# Side chain changes in a minibinder against chorismate lyase

The site on this chorismate lyase from Nitrososphaerota poses a mixed chemical problem. An exposed beta strand offers backbone groups that need hydrogen bond partners, while its side chains and those of a neighbouring helix form a patchwork of greasy and polar surface. A binder has to compensate for the water it displaces from both.

Target sequence: MVVEIGKIAQTLLDTPVGYVEETLSSIIRKPVYLNVVEQNSLHDTRYVRKVIIGHGQFPILRAIVKFDSENLPREVMTGLLQKKESIGNILRKNNITTERHVVALNFDSTRKTVTRDYHILCRDSLWFEVSEEIRLDFLSACQNS

Starting minibinder, 63 residues: MILKKKKYKMKDKDGDEVDVTSIEDKEKGLRKLIIISPKKGTKITVNGKPDEELIKHVYDYYL

The predicted pose of the binder on its target:
């Protein structure tokens, strides 16, 4: 069954950003992969991490994450340095509760994208700055395959 | 093609004031909607002609 692009976007906007893998997989009814395609120290303790979440040939979601290792617990940094898991999973594995503050949402119905810029905070301390771009057309294509 | 730009204020679900800018093409309808919540520090942009339910959802859950 094909879900309308607007309904897909609504589903994504309802979901806590820490569950994006599960949400994308649920929408397409197929597993998704997560690849950390880049994670580099820019300056001193500051890092940039780039992630793709997709299915088959479709890179459904691209994310850029910025963090400062001085602001993070050692166990969180250890998880990040493995370059295998989403931030959401790392935080859950360590029983860490965080807040999300959405800085920007951009829905583009012509390009069929949703972009989300948000901060992840723990006890009012900024831990992550995240920018996500989600291809709604790729979600629809995966759903129909 | 004639573009009309409107700016207005409204309240979000918590009663906080938000600034709205809409840019409309008379023939094609809405082309861009920008909603800024100074108190929440949030900017929401909708480009193109989104369906009405998505716009309502954005107003109800993110403002």
């Amino acid at each position: 069954m094909v879900v309308e692009i607007g309904k897909i976007a609504q589903t994504l906007l309802d979901t806590p950003v820490g569950y994006v893998e599960e949400t994308l997989s649920s929408i397409i009814r197929k597993p998704v992969y997560l690849n950390v395609v880049e994670q580099n120290s820019l300056h001193d303790t500051r890092y940039v991490r780039k992630v793709i979440i997709g299915h088959g040939q479709f890179p459904i979601l691209r994310a850029i994450v910025k963090f400062d290792s001085e602001n993070l617990p050692r166990e969180v940094m250890t998880g990040l340095l493995q370059k295998k898991e989403s931030i959401g999973n790392i935080l859950r594995k360590n029983n860490i509760t965080t807040e999300r503050h959405v800085v920007a949402l951009n829905f583009d119905s012509t390009r069929k994208t949703v972009t989300r810029d948000y901060h992840i905070l723990c006890r009012d301390s900024l831990w992550f700055e995240v920018s996500e771009e989600i291809r709604l057309d790729f979600l629809s294509a995966c759903q129909n395959s | 093609m004639i573009l009309k730009k409107k700016k207005y204020k409204m309240k979000d679900k918590d009663g906080d004031e938000v600034d709205v800018t809409s840019i409309e093409d008379k023939e094609k309808g809405l082309r861009k909607l920008i909603i800024i919540s100074p108190k929440k520090g949030t900017k929401i942009t909708v480009n193109g002609k989104p369906d009405e339910e998505l716009i309502k959802h954005v107003y109800d859950y993110y403002l």

All structures and outcomes here are computed predictions, and none has been measured at the bench.

In the starting model, the binder's fourth strand pairs with the target's strand and the loop after it, from Val103 to Ser109. The binder's helix lies against target Gln10, Leu13, Leu105 and Phe107. Each trial is compared with the parent, meaning the best design up to that point.

1. I44Q scores far below the parent. Binder Ile44, on the pairing strand, rests against target Leu105, and with glutamine there the binder has no reliable placement. The likely reason is that a polar amide gives up water beside a leucine that offers no hydrogen bond in return.

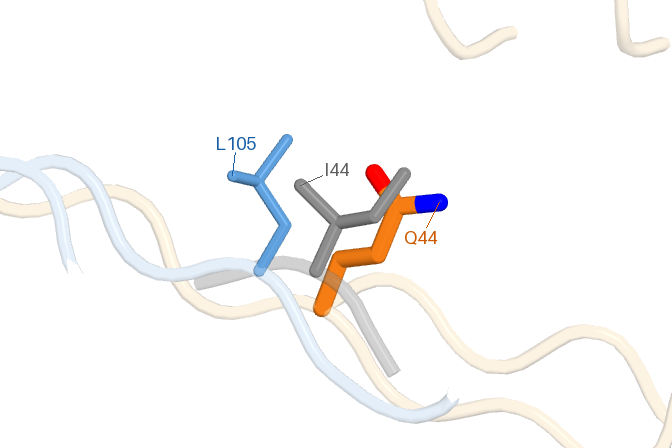
I44Q beside target Leu105, with the old side chain in gray, the new one in orange and the target in blue. The close-ups each come from a single predicted structure, whose polar contacts are dashed; the text counts only contacts that most of the models share.

2. N47F scores above the parent and is carried forward. Binder Asn47, further along the same strand, hydrogen bonds to target Asn106. Phenylalanine gives that up but keeps the backbone bonds to target Phe107 and Ser109 and the packing against Asp108, while binder Thr45 takes over as the partner of Asn106. The gain may come from adding a broad packing surface while the target's amide stays satisfied.

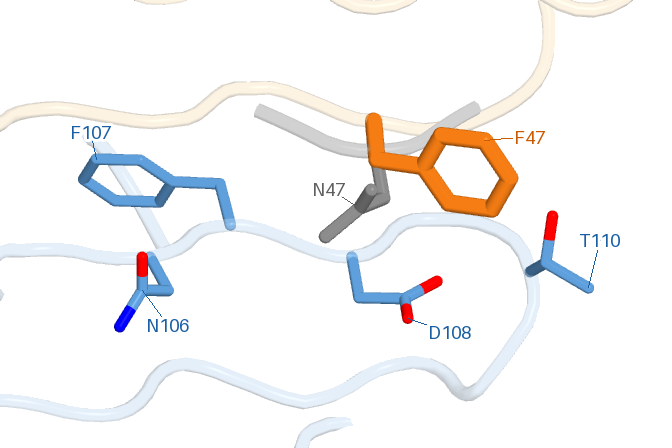
N47F with target Asn106, Phe107, Asp108 and Thr110.

3. With K43G, the design scores far below the parent. Binder Lys43 pairs through its backbone with target Val103 and Leu105. Glycine has the same backbone groups, yet the predicted complex becomes uncertain. Glycine is very flexible and a poor strand former, so it probably fails to hold those groups in line.

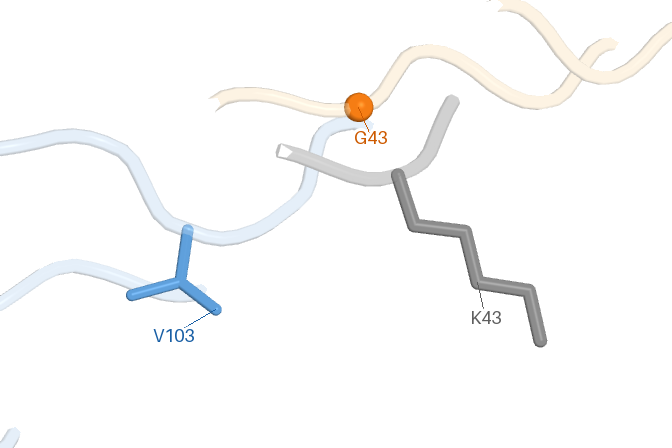
K43G next to target Val103.

4. The pair I44V/E53F scores below the parent. Binder Val44 still meets target Leu105, with one carbon fewer. In the binder's helix, Glu53 sits near the like charge of target Glu4 and has a backbone hydrogen bond to target Gln10, whereas Phe53 simply leans on Gln10. The backbone bonds from binder Lys40 and Lys49 to target His101 and Ser109 also disappear. Either change could be responsible.

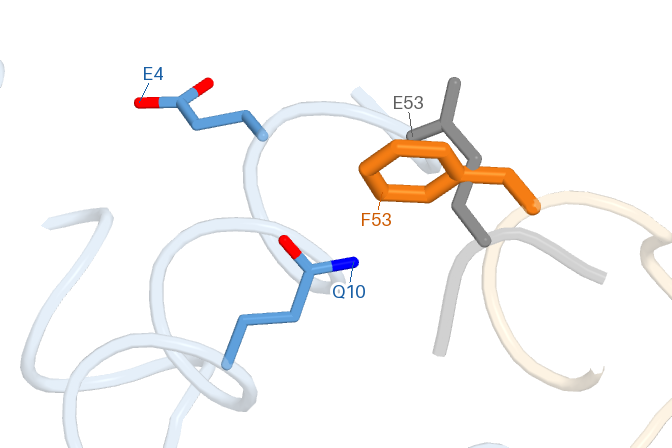
E53F with target Glu4 and Gln10.

5. G48N/E53R scores far below the parent. Binder Gly48 only grazes target Ser109 and Thr110, and arginine at binder position 53 might be expected to attract target Glu4, but no dependable binding mode emerges. The glycine may help the chain turn at the strand's end, or the glutamate may support the helix. This pair cannot separate those possibilities.

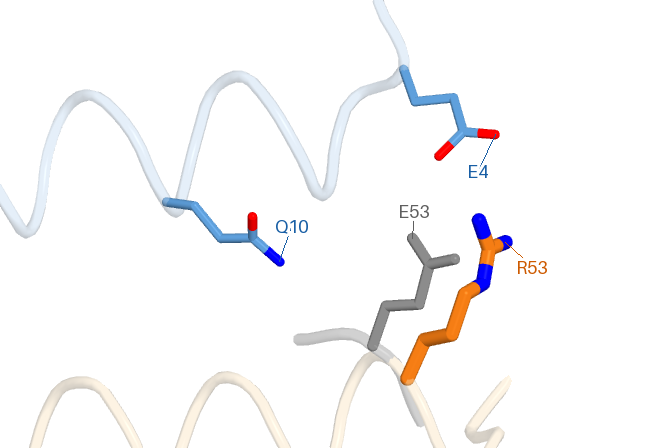
E53R near target Glu4 and Gln10, with the variant laid onto the parent's pose.

6. E53T, made alone, scores far below the parent. It removes the like charge near target Glu4, yet the binder can no longer be placed with confidence. The contacts do not explain this, although threonine's low helix propensity may contribute. Every variant that replaces binder Glu53 loses ground, so the apparent repulsion is a poor guide here.

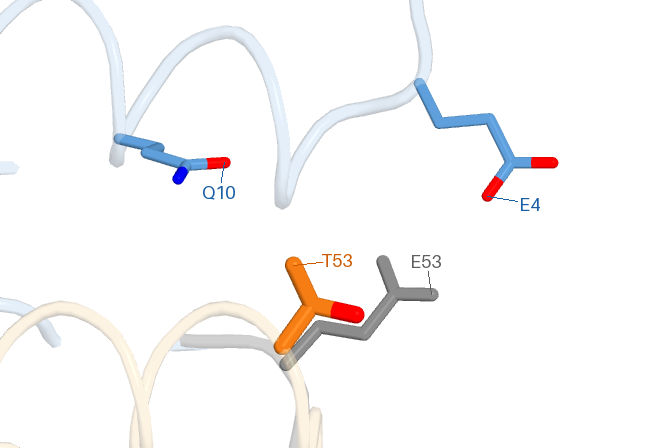
E53T alongside target Glu4 and Gln10.

7. T42L scores far above the parent and takes its place. Binder Thr42, at the start of the pairing strand, touches target Val102 and hydrogen bonds to its backbone. Leucine gives up that bond and covers both Val102 and Val103, and binder Ile44 now also reaches target Phe107. The backbone bonds from binder Lys40 and Lys49 to the target are lost. Burying more hydrocarbon against the valines appears to outweigh these polar losses.

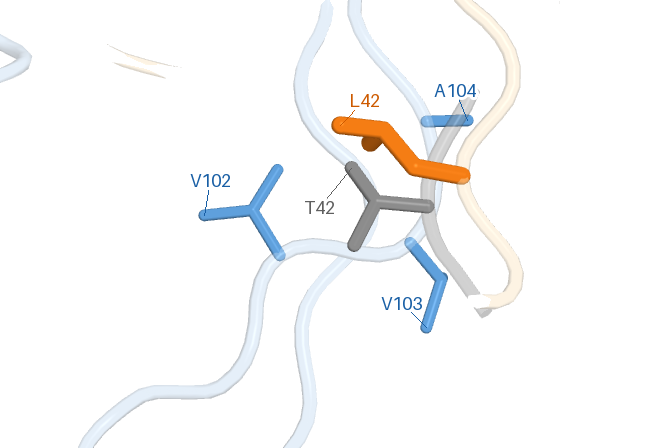
T42L against target Val102, Val103 and Ala104.

8. L54D scores below the new parent. Leu54, in the binder's helix, only brushes target Gly6. Aspartate contacts target Val2 and hydrogen bonds to the backbone of Val3, and binder Lys49 regains its bond to target Ser109. The added contacts do not help, perhaps because leucine better supports the binder's own fold or because the charge is costly to desolvate.

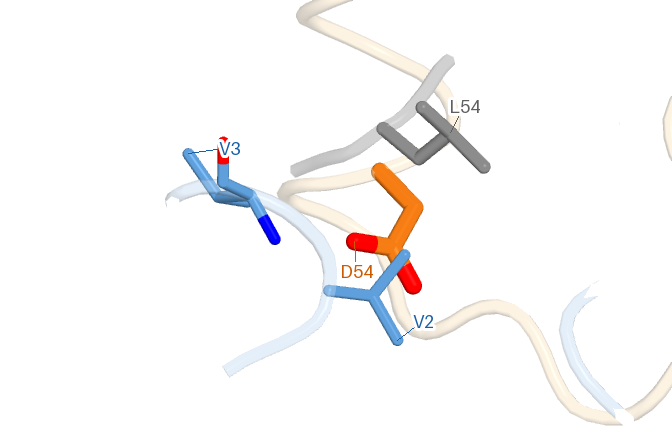
L54D with target Val2 and Val3, the parent laid onto the variant's pose.

9. The change L42F scores below the parent. Where binder Leu42 spans target Val102 and Val103, phenylalanine keeps only Val103. Binder Phe47 also comes away from target Thr110, although the bond from binder Lys49 to target Ser109 returns. Hydrophobicity alone seems insufficient, and a flat, rigid ring probably fits these valines less well than a branched chain.

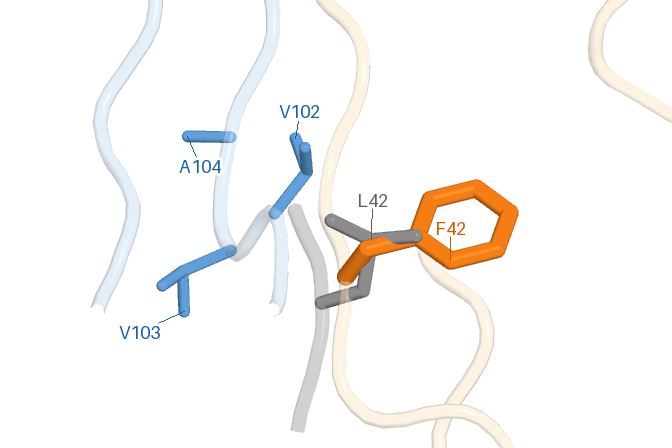
L42F beside target Val102, Val103 and Ala104.

10. H57F scores about level with the parent, so histidine stays. On the binder's helix, His57 both lies against target Gln10 and hydrogen bonds to it, while phenylalanine keeps only the packing. This suggests that the hydrogen bond adds little net benefit, as is common where water can supply an equivalent one.

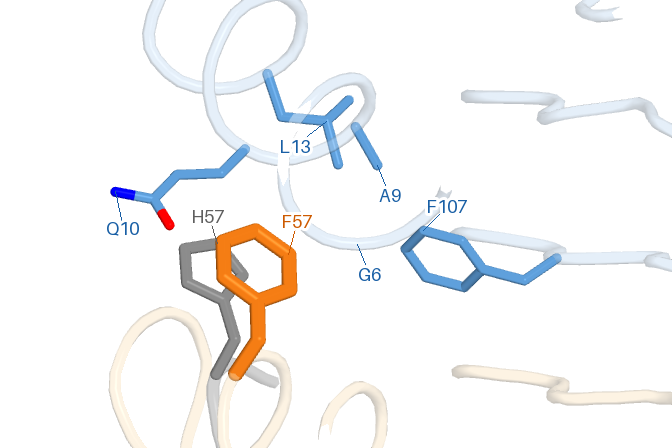
H57F among target Gly6, Ala9, Gln10, Leu13 and Phe107.

11. Together, L30T/G41W score far below the parent. Binder Leu30, on the third strand, hardly reaches target Thr110, and binder Gly41 has only a glancing contact with target Val103. Even so, the variant has no well-defined position on the target. Damage to the binder's own structure is plausible, from lost leucine packing or from bulk where the chain enters the pairing strand, but neither change is tested alone.

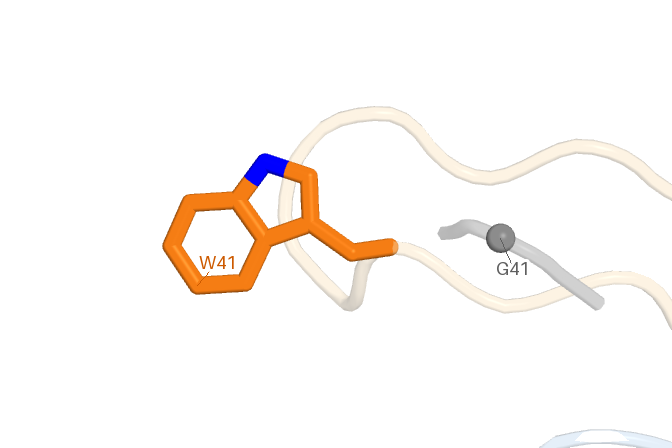
G41W, with no target residue near enough to be drawn.

12. G48L/Y62M scores far below the parent. Binder Tyr62, near the helix's end, rests on target Leu13 and Leu105, whereas Met62 finds no lasting contact in this variant. Binder Leu48 merely skims target Ser109, adding little over glycine. Binder Val58 loses target Phe107, and new contacts with target Ala9, Asp14 and Ser109 do not compensate. The helix seems to sit differently, through either change or both.

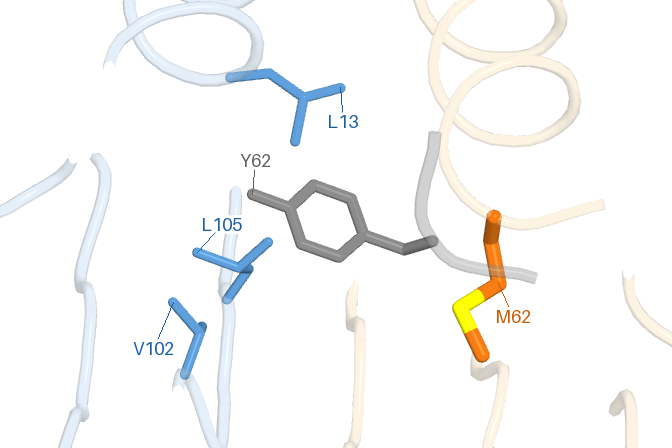
Y62M with target Leu13, Val102 and Leu105.

13. With L54H, the design scores below the parent. Histidine trades leucine's faint contact with target Gly6 for packing against Val2. Binder Phe47 loses target Thr110, while binder Lys49 bonds to target Ser109. Both polar replacements at position 54 reach Val2 and both fall short, which points to the loss of leucine more than to aspartate's charge.

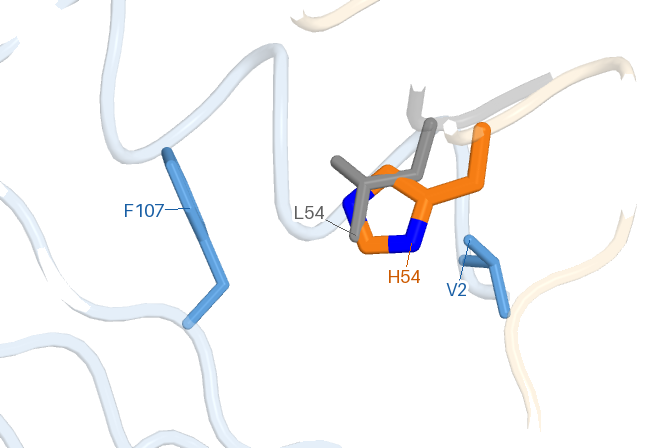
L54H with target Val2 and Phe107, the parent laid onto the variant's pose.

14. V46P scores far below the parent. Binder Val46 sits against target Phe107, between residues whose backbones pair with the target, and the proline variant yields no trustworthy complex. Proline lacks an amide hydrogen and restricts the backbone, so it probably distorts the strand as well as altering the packing.

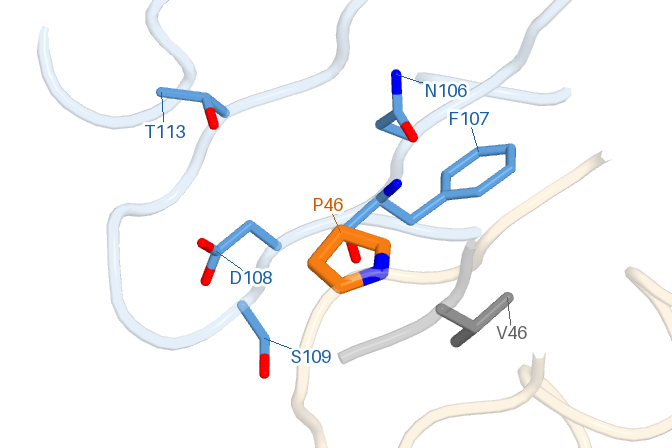
V46P laid onto the parent's pose, near target Asn106, Phe107, Asp108 and Ser109.

15. The variant L42A scores far below the parent. Alanine scarcely reaches target Val102 and Val103, and binder Ile44 loses target Phe107, undoing the packing that arrives with leucine. Hydrogen bonds appear from binder Lys49 and His57 to target Ser109 and Asp14, but they seem a poor substitute for covering the valines.

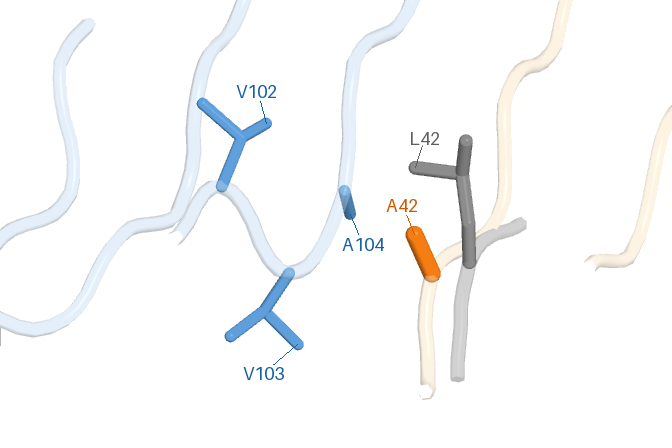
L42A facing target Val102, Val103 and Ala104.

16. G48Q scores below the parent. Like glycine, glutamine makes only marginal contact with the target's loop. Its binder neighbours rearrange, with Lys49 settling against target Ser109 and Thr110 as Phe47 leaves Thr110. This isolated change supports the idea that glycine's backbone freedom suits the end of the strand, and it fits both paired trials that replace Gly48.

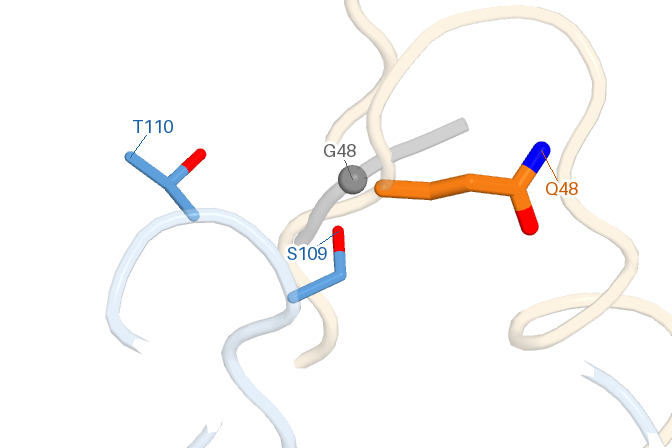
G48Q beside target Ser109 and Thr110.

17. K43A scores roughly the same as the parent, which keeps its lysine. Alanine preserves the backbone pairing with target Val103 and Leu105. Set beside K43G, this suggests that binder position 43 needs neither length nor charge, and that a methyl group is enough to keep the backbone in shape.

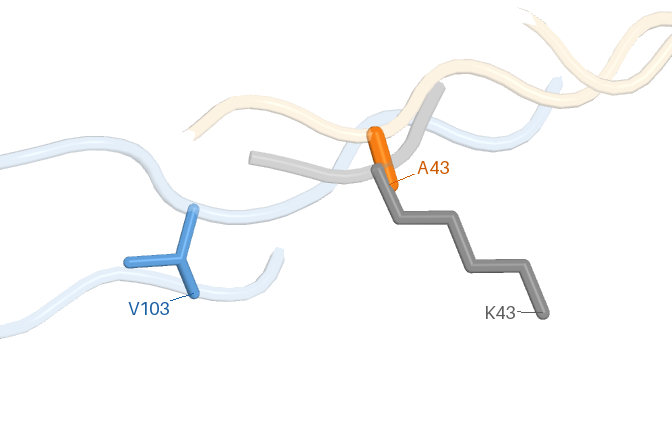
K43A next to target Val103.

18. L42S scores far below the parent. Serine touches target Val103 but lets go of Val102, and binder Ile44 again loses target Phe107. Serine, alanine and threonine all do much worse than leucine here, probably because they offer too little nonpolar reach.

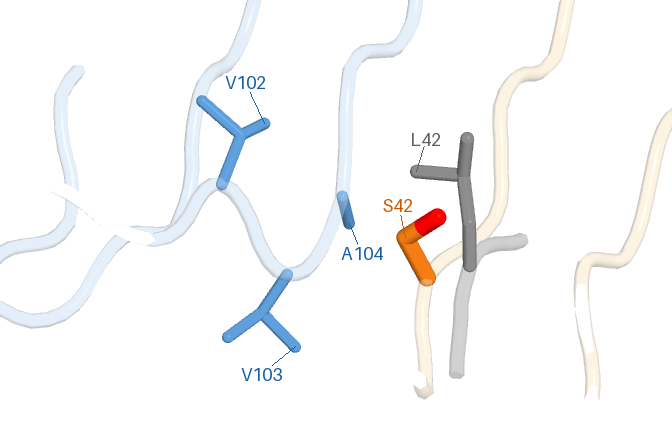
L42S with target Val102, Val103 and Ala104.

19. V58I/Y62M scores above the parent, and both changes are kept. Binder Ile58 holds valine's contact with target Phe107 using a larger side chain. Where binder Tyr62 meets target Leu13 and Leu105, Met62 lies against Gly6, Ala9, Gln10, Leu13 and Phe107. A flexible, nonpolar chain plausibly fits well between the target's helix and strand. However, the same methionine has no steady contact alongside G48L, so its fit appears to depend on context, and neither change can take sole credit.

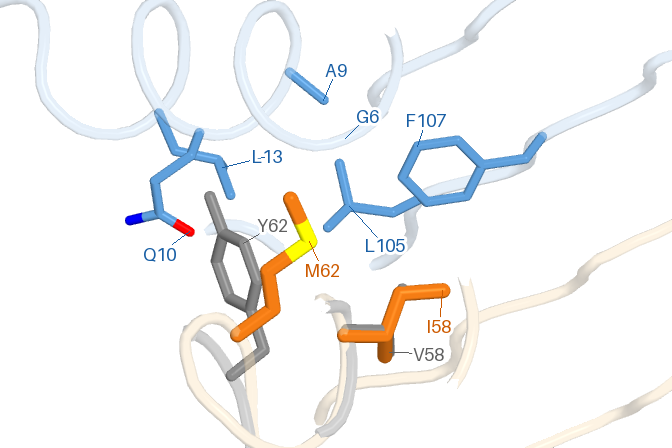
V58I/Y62M with target Gly6, Ala9, Gln10, Leu13, Leu105 and Phe107, the parent laid onto the variant's pose.

The best design overall is T42L/N47F/V58I/Y62M. It scores far above the starting design, and its interface is predicted with confidence.

Its sequence: MILKKKKYKMKDKDGDEVDVTSIEDKEKGLRKLIIISPKKGLKITVFGKPDEELIKHIYDYML

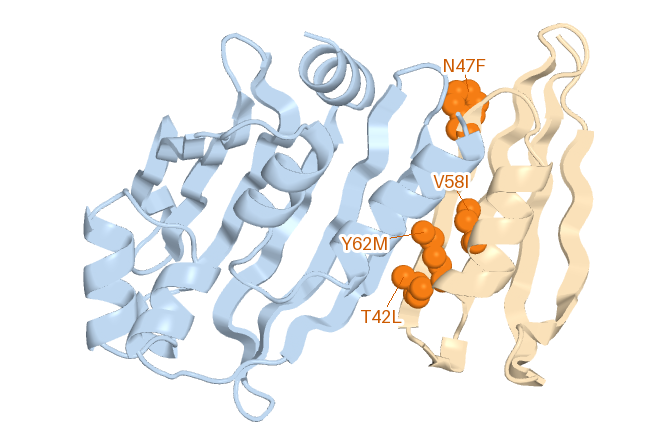
The whole final complex, with the target in pale blue, the binder in pale orange and the side chains that differ from the start as orange spheres.

The predictions favor a binder that pairs an intact strand with target Val103 through Ser109 and covers the nonpolar surface beside it. Binder positions 43, 45 and 47 supply the backbone hydrogen bonds. Lysine or alanine serves at 43, threonine at 45 satisfies target Asn106, and phenylalanine is preferred to asparagine at 47. Position 42 does best with leucine, which spans target Val102 to Ala104, while binder Ile44 and Val46 provide branched hydrocarbon for the patch formed by target Leu105 and Phe107.

On the binder's helix, the favored combination is nonpolar Leu54, Ile58 and Met62 gathered around target Phe107, with the methionine extending to the target's helix. Binder Tyr61 rests on target Gln10, and position 57 accepts histidine or phenylalanine.

The predictions argue against glycine at binder position 43, proline at 46, polar side chains at 44 or 54, and small residues or phenylalanine at 42. They also favor leaving binder Gly48 and Glu53 alone, and they give little reason to trade nonpolar packing for extra hydrogen bonds at the rim of the site.